Interviewer: What is the target, and where does the binder sit?

Designer: The target is a cupin, a protein with a beta-barrel fold. The site spans several strands and the neighboring loops and helices. All structures and binding outcomes here come from computation, and none from measurement.

Interviewer: The target sequence is: MIAERMRDLAERDQTDLRTVHHFSAGVYAKQMHLPAGHMAVSHKHAYDHLSILAAGVAVVETDHGKQTYRAPACIEIKAGLNHAITAIEDVTWFCIHATNETDPEKVDRVLIQGD

The starting binder, a nanobody, is: EVQLLESGGGEVQPGGSLRLSCAASGFTVSSSQMSWYRQAPGKQREWVSTIFTDGDTYYAESVKGRFTISRDNAKNTLYLQMSSLRAEDTAVYYCAALNLVSGRPDSDYYLYAPYWGQGTLVTVKP

This is the structural model for those sequences.
Amino acid sequence: MIAERMRDLAERDQTDLRTVHHFSAGVYAKQMHLPAGHMAVSHKHAYDHLSILAAGVAVVETDHGKQTYRAPACIEIKAGLNHAITAIEDVTWFCIHATNETDPEKVDRVLIQGD
Amino acid sequence: EVQLLESGGGEVQPGGSLRLSCAASGFTVSSSQMSWYRQAPGKQREWVSTIFTDGDTYYAESVKGRFTISRDNAKNTLYLQMSSLRAEDTAVYYCAALNLVSGRPDSDYYLYAPYWGQGTLVTVKP
């Protein structure tokens, strides 16, 4: 029931991840910015991929545990796992995917595992 | 209605101690990531400490060994025990709860911003 009450709260939309999409030669890099104190929670991905913590300090949680990273760091995200990124210091994060999709409006559909 | 009400701030001499409290209502503190932040006048908000839902605690290097974050689930209250206080600890201290706000979808992520309390002032005299 706590999750239900939390869903009734007003959404705080002021934070802009300032997402930038980079495509080259079958590689997609999604660049995101996560201010200190914020958390991003992923959908499960269909494929293993790498992420780069380019700036800041982040705590990354999965069902397998929790670990703190300080930039620079390269982190493997295994397929089928949700992960939560909590920014301790302002974070610049790149998710790196192998894909031939180059349309930013479609790319998540090929990267995300279905329900 | 979600509320976070900080208390326990005040004036203290260098080397002194204070305990800050954050009384929560509208949610259970043990089901949220809870943090303390602080903001000195004219400075950016600075993270101080976080307690995760599993009870693990994290501290900024500047306060490690001097501050202790804890919670009392029966009282639904978050605490920050501060000791060995220094002039640079002077700030408004904010309680923050993560994942209280509905995540905004952005691509393959949901973004959760902290829900902030009103703050309590701690002044460490020079």
């Amino acid at each position: 029931m706590i999750a239900e009450r939390m869903r009734d709260l007003a959404e705080r939309d002021q934070t802009d991840l300032r997402t930038v999409h980079h495509f080259s030669a079958g590689v997609y890099a999604k660049q995101m910015h996560l201010p200190a104190g914020h958390m991003a929670v992923s959908h499960k991905h269909a494929y293993d991929h790498l992420s780069i913590l380019a700036a800041g300090v982040a705590v990354v949680e999965t069902d397998h545990g929790k670990q703190t990273y300080r930039a620079p760091a390269c982190i493997e995200i295994k397929a089928g796992l949700n992960h939560a990124i909590t920014a301790i210091e302002d974070v610049t994060w790149f998710c790196i995917h192998a894909t031939n999709e180059t349309d930013p409006e479609k790319v998540d559909r090929v990267l995300i595992q279905g329900d | 209605e979600v509320q976070l009400l900080e208390s326990g701030g005040g004036e203290v001499q260098p080397g002194g101690s204070l305990r800050l409290s954050c009384a929560a209502s509208g949610f259970t503190v043990s089901s949220s990531q809870m943090s303390w932040y602080r903001q000195a006048p004219g400075k950016q908000r600075e993270w101080v400490s976080t307690i995760f839902t599993d009870g693990d605690t994290y501290y900024a290097e500047s306060v490690k060994g001097r501050f202790t974050i804890s919670r009392d689930n029966a009282k639904n209250t978050l605490y920050l025990q501060m000791s060995s206080l220094r002039a640079e600890d002077t700030a408004v201290y904010y309680c923050a709860a993560l994942n209280l706000v509905s995540g905004r979808p952005d691509s393959d992520y949901y973004l959760y911003a902290p829900y902030w309390g009103q703050g309590t002032l701690v002044t460490v005299k020079p």

With each chain numbered sequentially, how do they meet?

Designer: The binder's CDR3 loop forms backbone hydrogen bonds with target Met39, Val41 and His43, and sets its own Tyr109 among the target's strands. CDR2 gathers around target Lys66, while the framework rests against target Gly37 and Ile88.

Interviewer: What happens with F52Y+G103N+R104K+P114G?

Designer: Predicted binding is far weaker, so the starting design stays. Originally, binder Phe52 lies against target Val59, Glu61 and Lys66, and binder Pro114 against target Gly37 and His38. The other two positions have no lasting contact. The mutant cannot be placed reliably, which leaves the cause open.

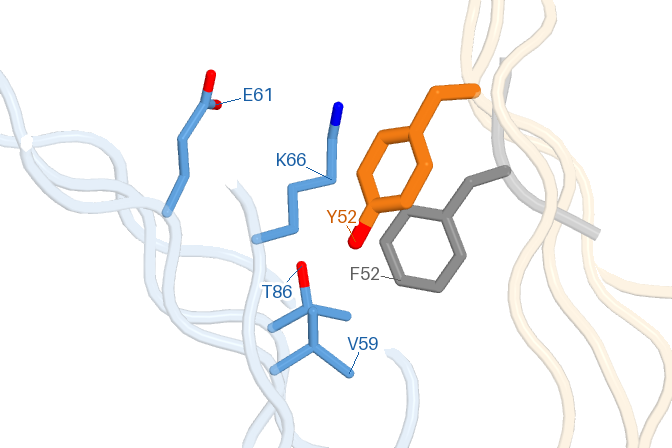
F52Y is shown with the old side chain in gray, the new in orange, and target Val59, Glu61, Lys66 and Thr86 in blue. Dashes in these pictures mark polar contacts in a single prediction; only those that persist from model to model count as bonds in the text.

Interviewer: And G103H+P114D, both in CDR3?

Designer: The pair is predicted to be tolerated, with binding about unchanged, and is not kept. Binder His103 reaches target His43, while Asp114 gives up the proline's contacts. Gain and loss may cancel.

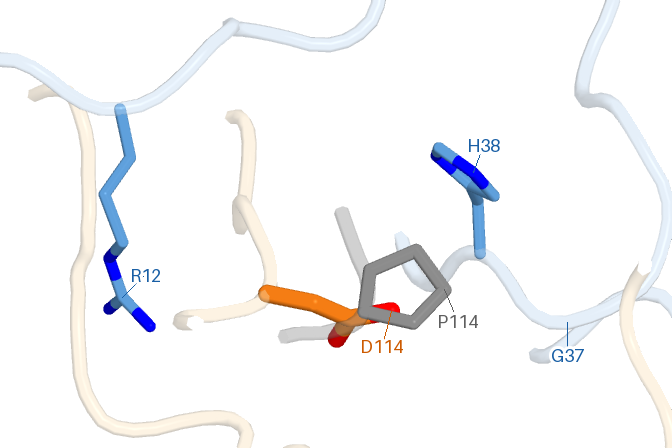
P114D appears with target Arg12, Gly37 and His38.

Interviewer: What about D54E+L98Q+R104K+P114S?

Designer: Computed binding goes down sharply, and the mutant is dropped. Beforehand, binder Asp54 forms a salt bridge with target Lys66, and binder Leu98 leans on target Met39. A longer acid or a polar glutamine could disturb those contacts, but with no dependable pose and four substitutions, that is conjecture.

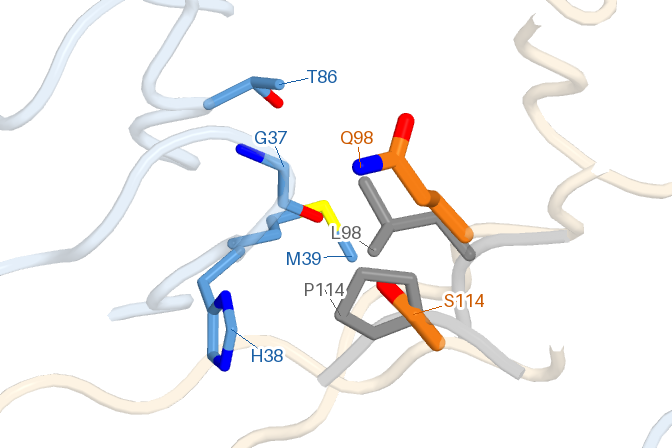
P114S and L98Q are laid onto the earlier pose, beside target Gly37, His38 and Met39.

Interviewer: How does L98N+N99S+V101E+G103K fare?

Designer: Predicted binding is much the same, so the starting design remains. Binder Asn98 only grazes target Met39, Ser99 and Glu101 brush target Arg12, and binder Lys103 gains a backbone hydrogen bond to target Gln14. The leucine's packing seems dispensable, at least in this combination.

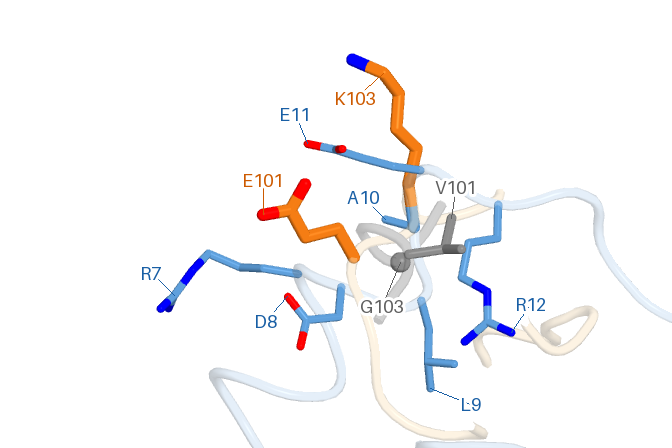
V101E and G103K are shown near target Leu9, Ala10 and Arg12, with the old binder laid onto the new pose.

Interviewer: What does G26Q+Y58T+Y109L+P114Q do?

Designer: It is predicted to bind more weakly and is set aside. Binder Tyr58 originally touches target Lys66. Binder Tyr109 nestles among target residues including Met32, Ile85 and Cys95, and hydrogen-bonds to target His83. Leucine lacks both ring and hydroxyl, a plausible cost, but the mutant's pose is uncertain and the other substitutions may contribute.

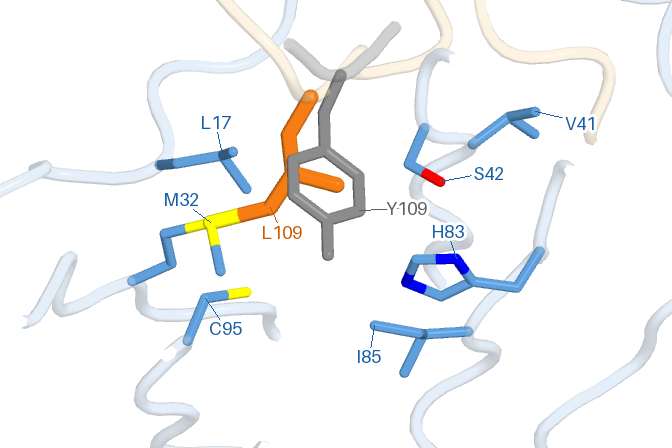
Y109L is shown among target Met32, His83, Ile85 and Cys95.

Interviewer: And D108L alone, in CDR3?

Designer: It is predicted to bind more tightly and becomes the best design so far. The binder's aspartate has a salt bridge to target Lys30 and a hydrogen bond to target His45, but sits close to the target's own Asp108. Leucine fits against all three and target Leu111, keeps the backbone bond to target His43, and adds one to target Asp108. Relieving charge repulsion while adding nonpolar contact probably outweighs the lost salt bridge.

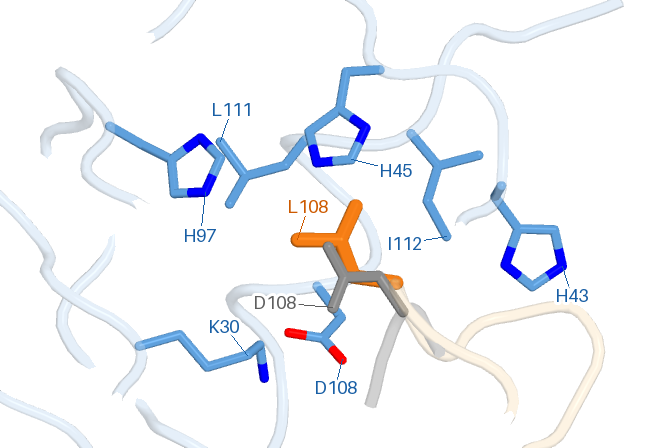
D108L is shown with target Lys30, His43, His45, Asp108 and Leu111.

Interviewer: On that background, what about F27Y+F52L+S107L+Y112E?

Designer: The modelled interface deteriorates greatly, and none of these is kept. Binder Leu52 retains only target Lys66, losing the phenylalanine's contacts with target Val59, Glu61 and Thr86. Binder Glu112 loses the tyrosine's packing against target Met39 and Val41, along with its backbone bond. A charge probably suits that nonpolar patch poorly, though the effects cannot be separated.

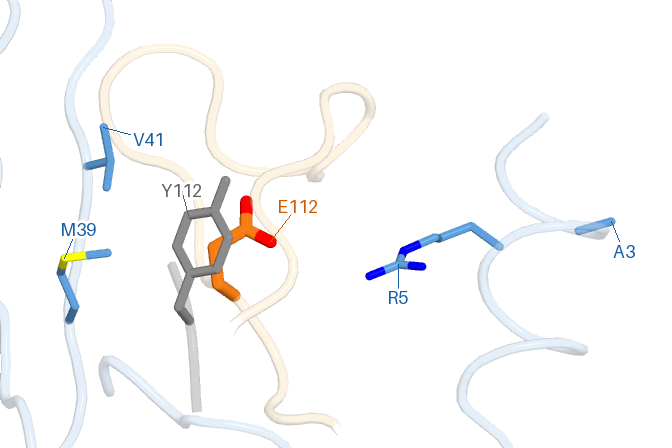
Y112E appears beside target Met39 and Val41.

Interviewer: What comes of F52R+V101L+P105L+D106V?

Designer: Predicted binding is much weaker, so this mutant is discarded. It puts a charge in place of binder Phe52, near the positive target Lys66, and removes binder Asp106, which pairs with target Arg109. Either could hurt, but no trustworthy pose emerges to tell.

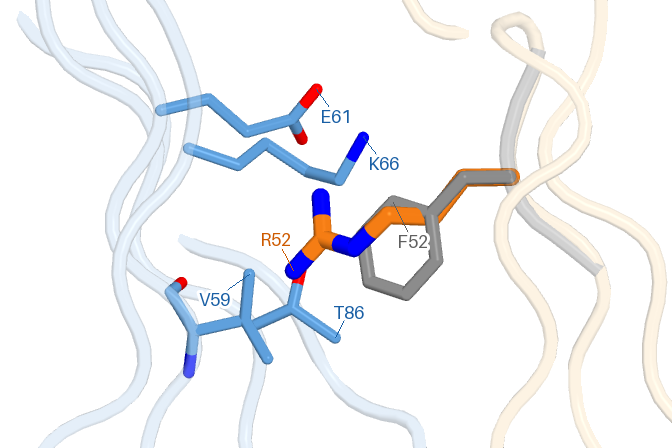
F52R is laid onto the earlier pose, with target Val59, Glu61, Lys66 and Thr86.

Interviewer: And Y112G by itself?

Designer: That substitution is predicted to be severely damaging, so the tyrosine stays. Binder Gly112 keeps the backbone bond to target Met39, but nothing replaces the ring's packing there and on target Val41, and the pose shifts. Neighboring binder residues pick up contacts with both, apparently without compensating. This suggests the side chain itself matters, although glycine's flexibility may add to the cost.

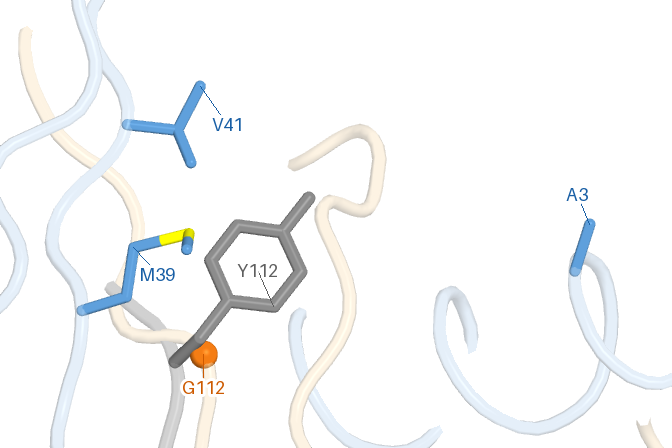
Y112G is shown with target Ala3, Met39 and Val41.

Interviewer: What does P114H change?

Designer: Computed binding holds about level, and the proline is retained. Binder His114 touches target His38 as proline does, while the pose shifts and trades contacts elsewhere. Proline does not appear essential here.

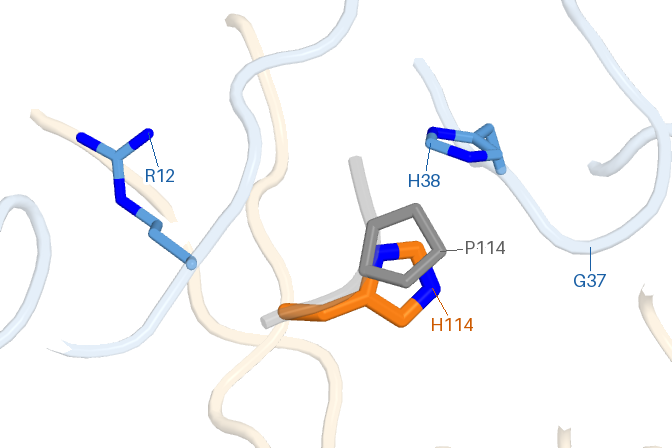
P114H appears near target Arg12, Gly37 and His38.

Interviewer: How about N99I+Y110D, in CDR3?

Designer: Computed binding goes up, making this the best design so far. Binder Asp110 keeps the tyrosine's backbone bond to target Val41 and hydrogen bond to target His43, so the ring seems unnecessary. Ile99 has no stable contact at this stage, and binder Leu108 gains one with target Ile112. These small differences do not clearly explain the gain or assign it to either substitution.

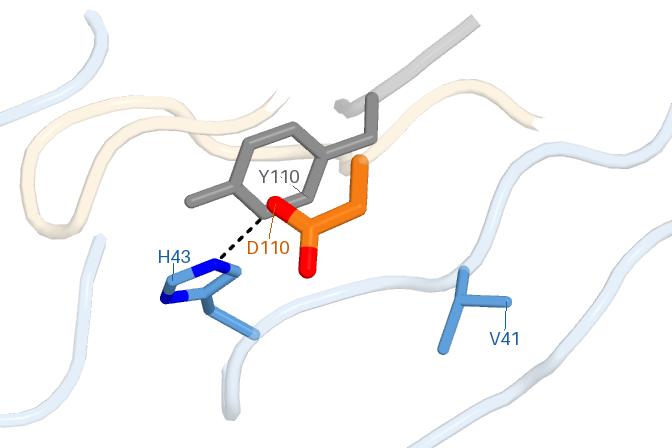
Y110D is shown beside target Val41 and His43.

Interviewer: What happens with R104Q+D106K+Y109F+Y115Q?

Designer: The mutant is predicted to bind more weakly and is not carried forward. Binder Phe109 stays in the pocket but has no hydroxyl to bond with target His83. Reversing the charge at binder position 106 removes the salt bridge to target Arg109. Gln104 loses a backbone bond to target His43, and Gln115 loses packing against target Arg5. Any of these losses could contribute.

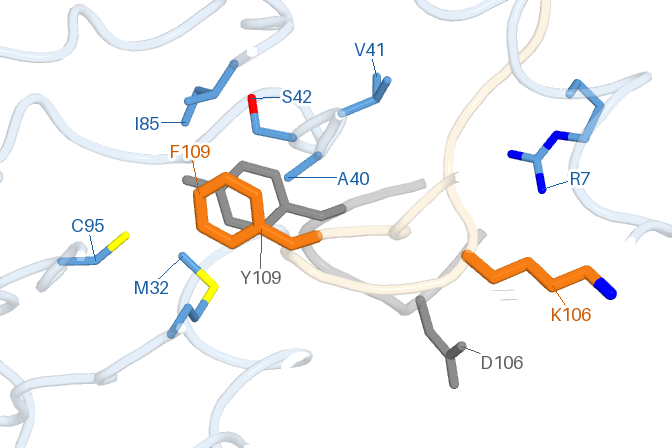
Y109F and D106K are shown with target Met32, Ser42, Ile85 and Cys95.

Interviewer: And L98R+Y115F?

Designer: The modelled interface deteriorates, so neither is kept. Binder Arg98 exchanges the leucine's contact with target Met39 for a hydrogen bond to the backbone of target Gly37. The binder's ring at 115 moves from target Arg5 to Leu9. The pose shifts too, and binder Tyr37 loses its bond to target Ala36. The new bonds may not repay that rearrangement.

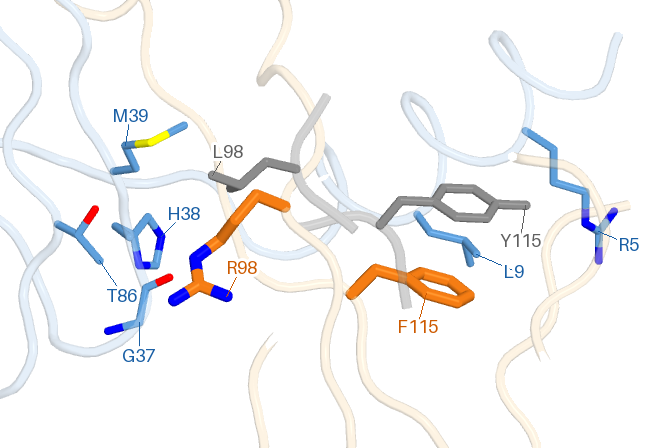
L98R and Y115F appear with target Arg5, Leu9, Gly37 and Met39.

Interviewer: What about S32N+Y58R+S102R+L111F?

Designer: Predicted binding is stronger, and all four enter the best design so far. In CDR2, Arg58 keeps contact with target Val59, adds target Ile88 and hydrogen-bonds to target Thr68. In CDR3, Arg102 reaches the backbone of target Leu17, where serine has no regular partner. Binder Phe111 settles against target Met32, Leu34 and Ala40, whereas leucine only skims the surface. Binder Asn32 makes no lasting contact. Longer or larger side chains seem to fill unused space, but none can be credited alone.

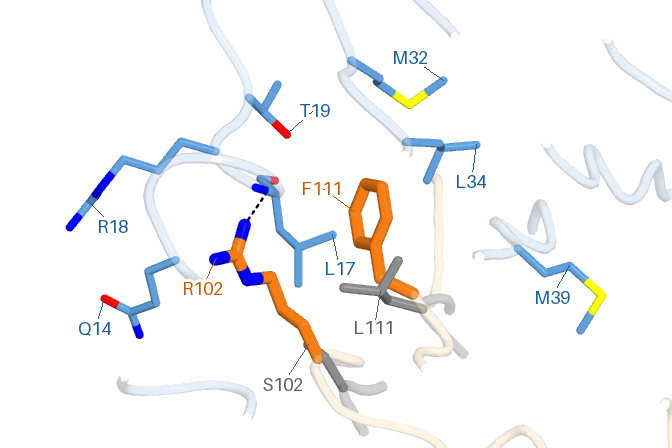
L111F and S102R are shown with target Leu17, Met32, Leu34 and Met39.

Interviewer: How does Y112F fare?

Designer: It is predicted to be tolerated, with no clear gain, so tyrosine remains. Binder Phe112 preserves the backbone bond and covers target Met39 and Val41 as before. Taken with the glycine mutant, this suggests that the ring matters and the hydroxyl adds little.

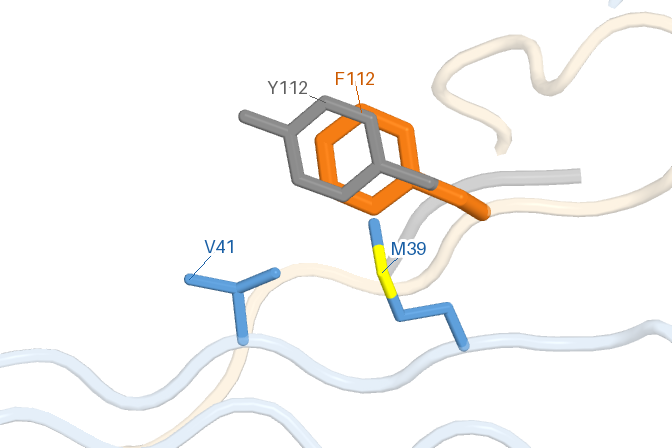
Y112F appears against target Met39 and Val41.

Interviewer: And Y109W+P114A?

Designer: Computed binding goes down steeply, and the pair is rejected. Binder Trp109 occupies much the same pocket but lacks the hydrogen bond to target His83, while Ala114 touches target Gly37 instead of His38. The pose shifts, and binder Trp47 loses target Ala36 and Gly37. Since position 114 tolerates other residues, the bulky tryptophan is the likelier cause, though it is not isolated.

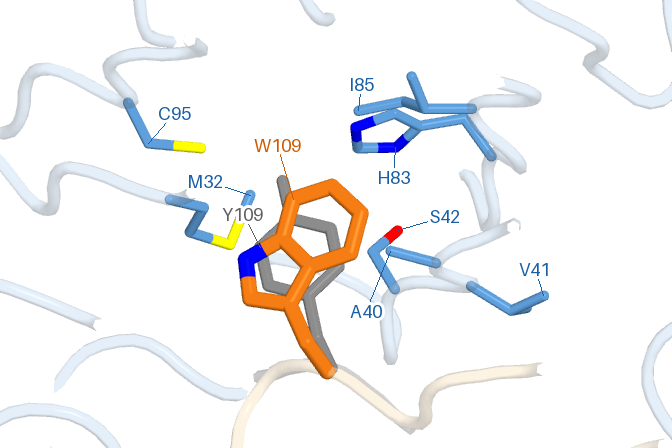
Y109W is shown among target Met32, His83, Ile85 and Cys95.

Interviewer: Which design is best overall?

Designer: The one carrying S32N+Y58R+N99I+S102R+D108L+Y110D+L111F, which is predicted to bind far more tightly than the start. Its sequence is: EVQLLESGGGEVQPGGSLRLSCAASGFTVSSNQMSWYRQAPGKQREWVSTIFTDGDTRYAESVKGRFTISRDNAKNTLYLQMSSLRAEDTAVYYCAALILVRGRPDSLYDFYAPYWGQGTLVTVKP

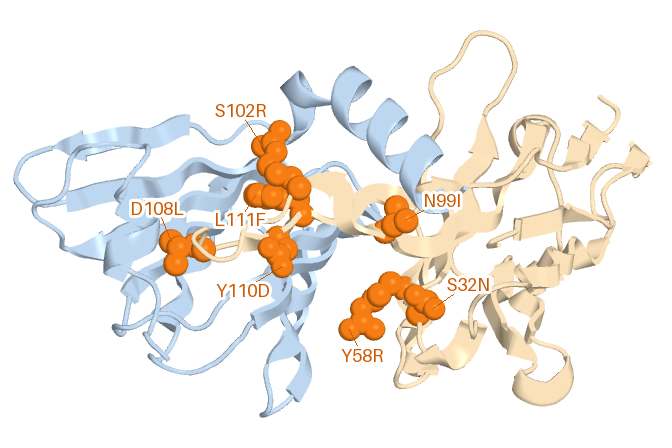
The final complex is shown with the target in pale blue, the binder in pale orange and the side chains that differ from the start as orange spheres.

Interviewer: So what does this target want from a binder?

Designer: The predictions favor a CDR3 whose residues 108 to 112 pair with the target backbone while filling the surfaces alongside. Single substitutions give the clearest support: nonpolar leucine over aspartate at binder position 108, and an aromatic ring at 112.

Combined substitutions suggest the rest. The favored binder has tyrosine at 109 to bond with target His83, a hydrogen-bonding side chain at 110, phenylalanine at 111, and an acid at 106 facing target Arg109. Arginines at 58 and 102 extend its reach, and CDR2 keeps Phe52, with aspartates at 54 and 56 against target Lys66.

The predictions argue against placing an acid beside target Asp108 or stripping the ring from binder position 112. More tentatively, they disfavor replacing binder Phe52 or Tyr109, even with another aromatic residue.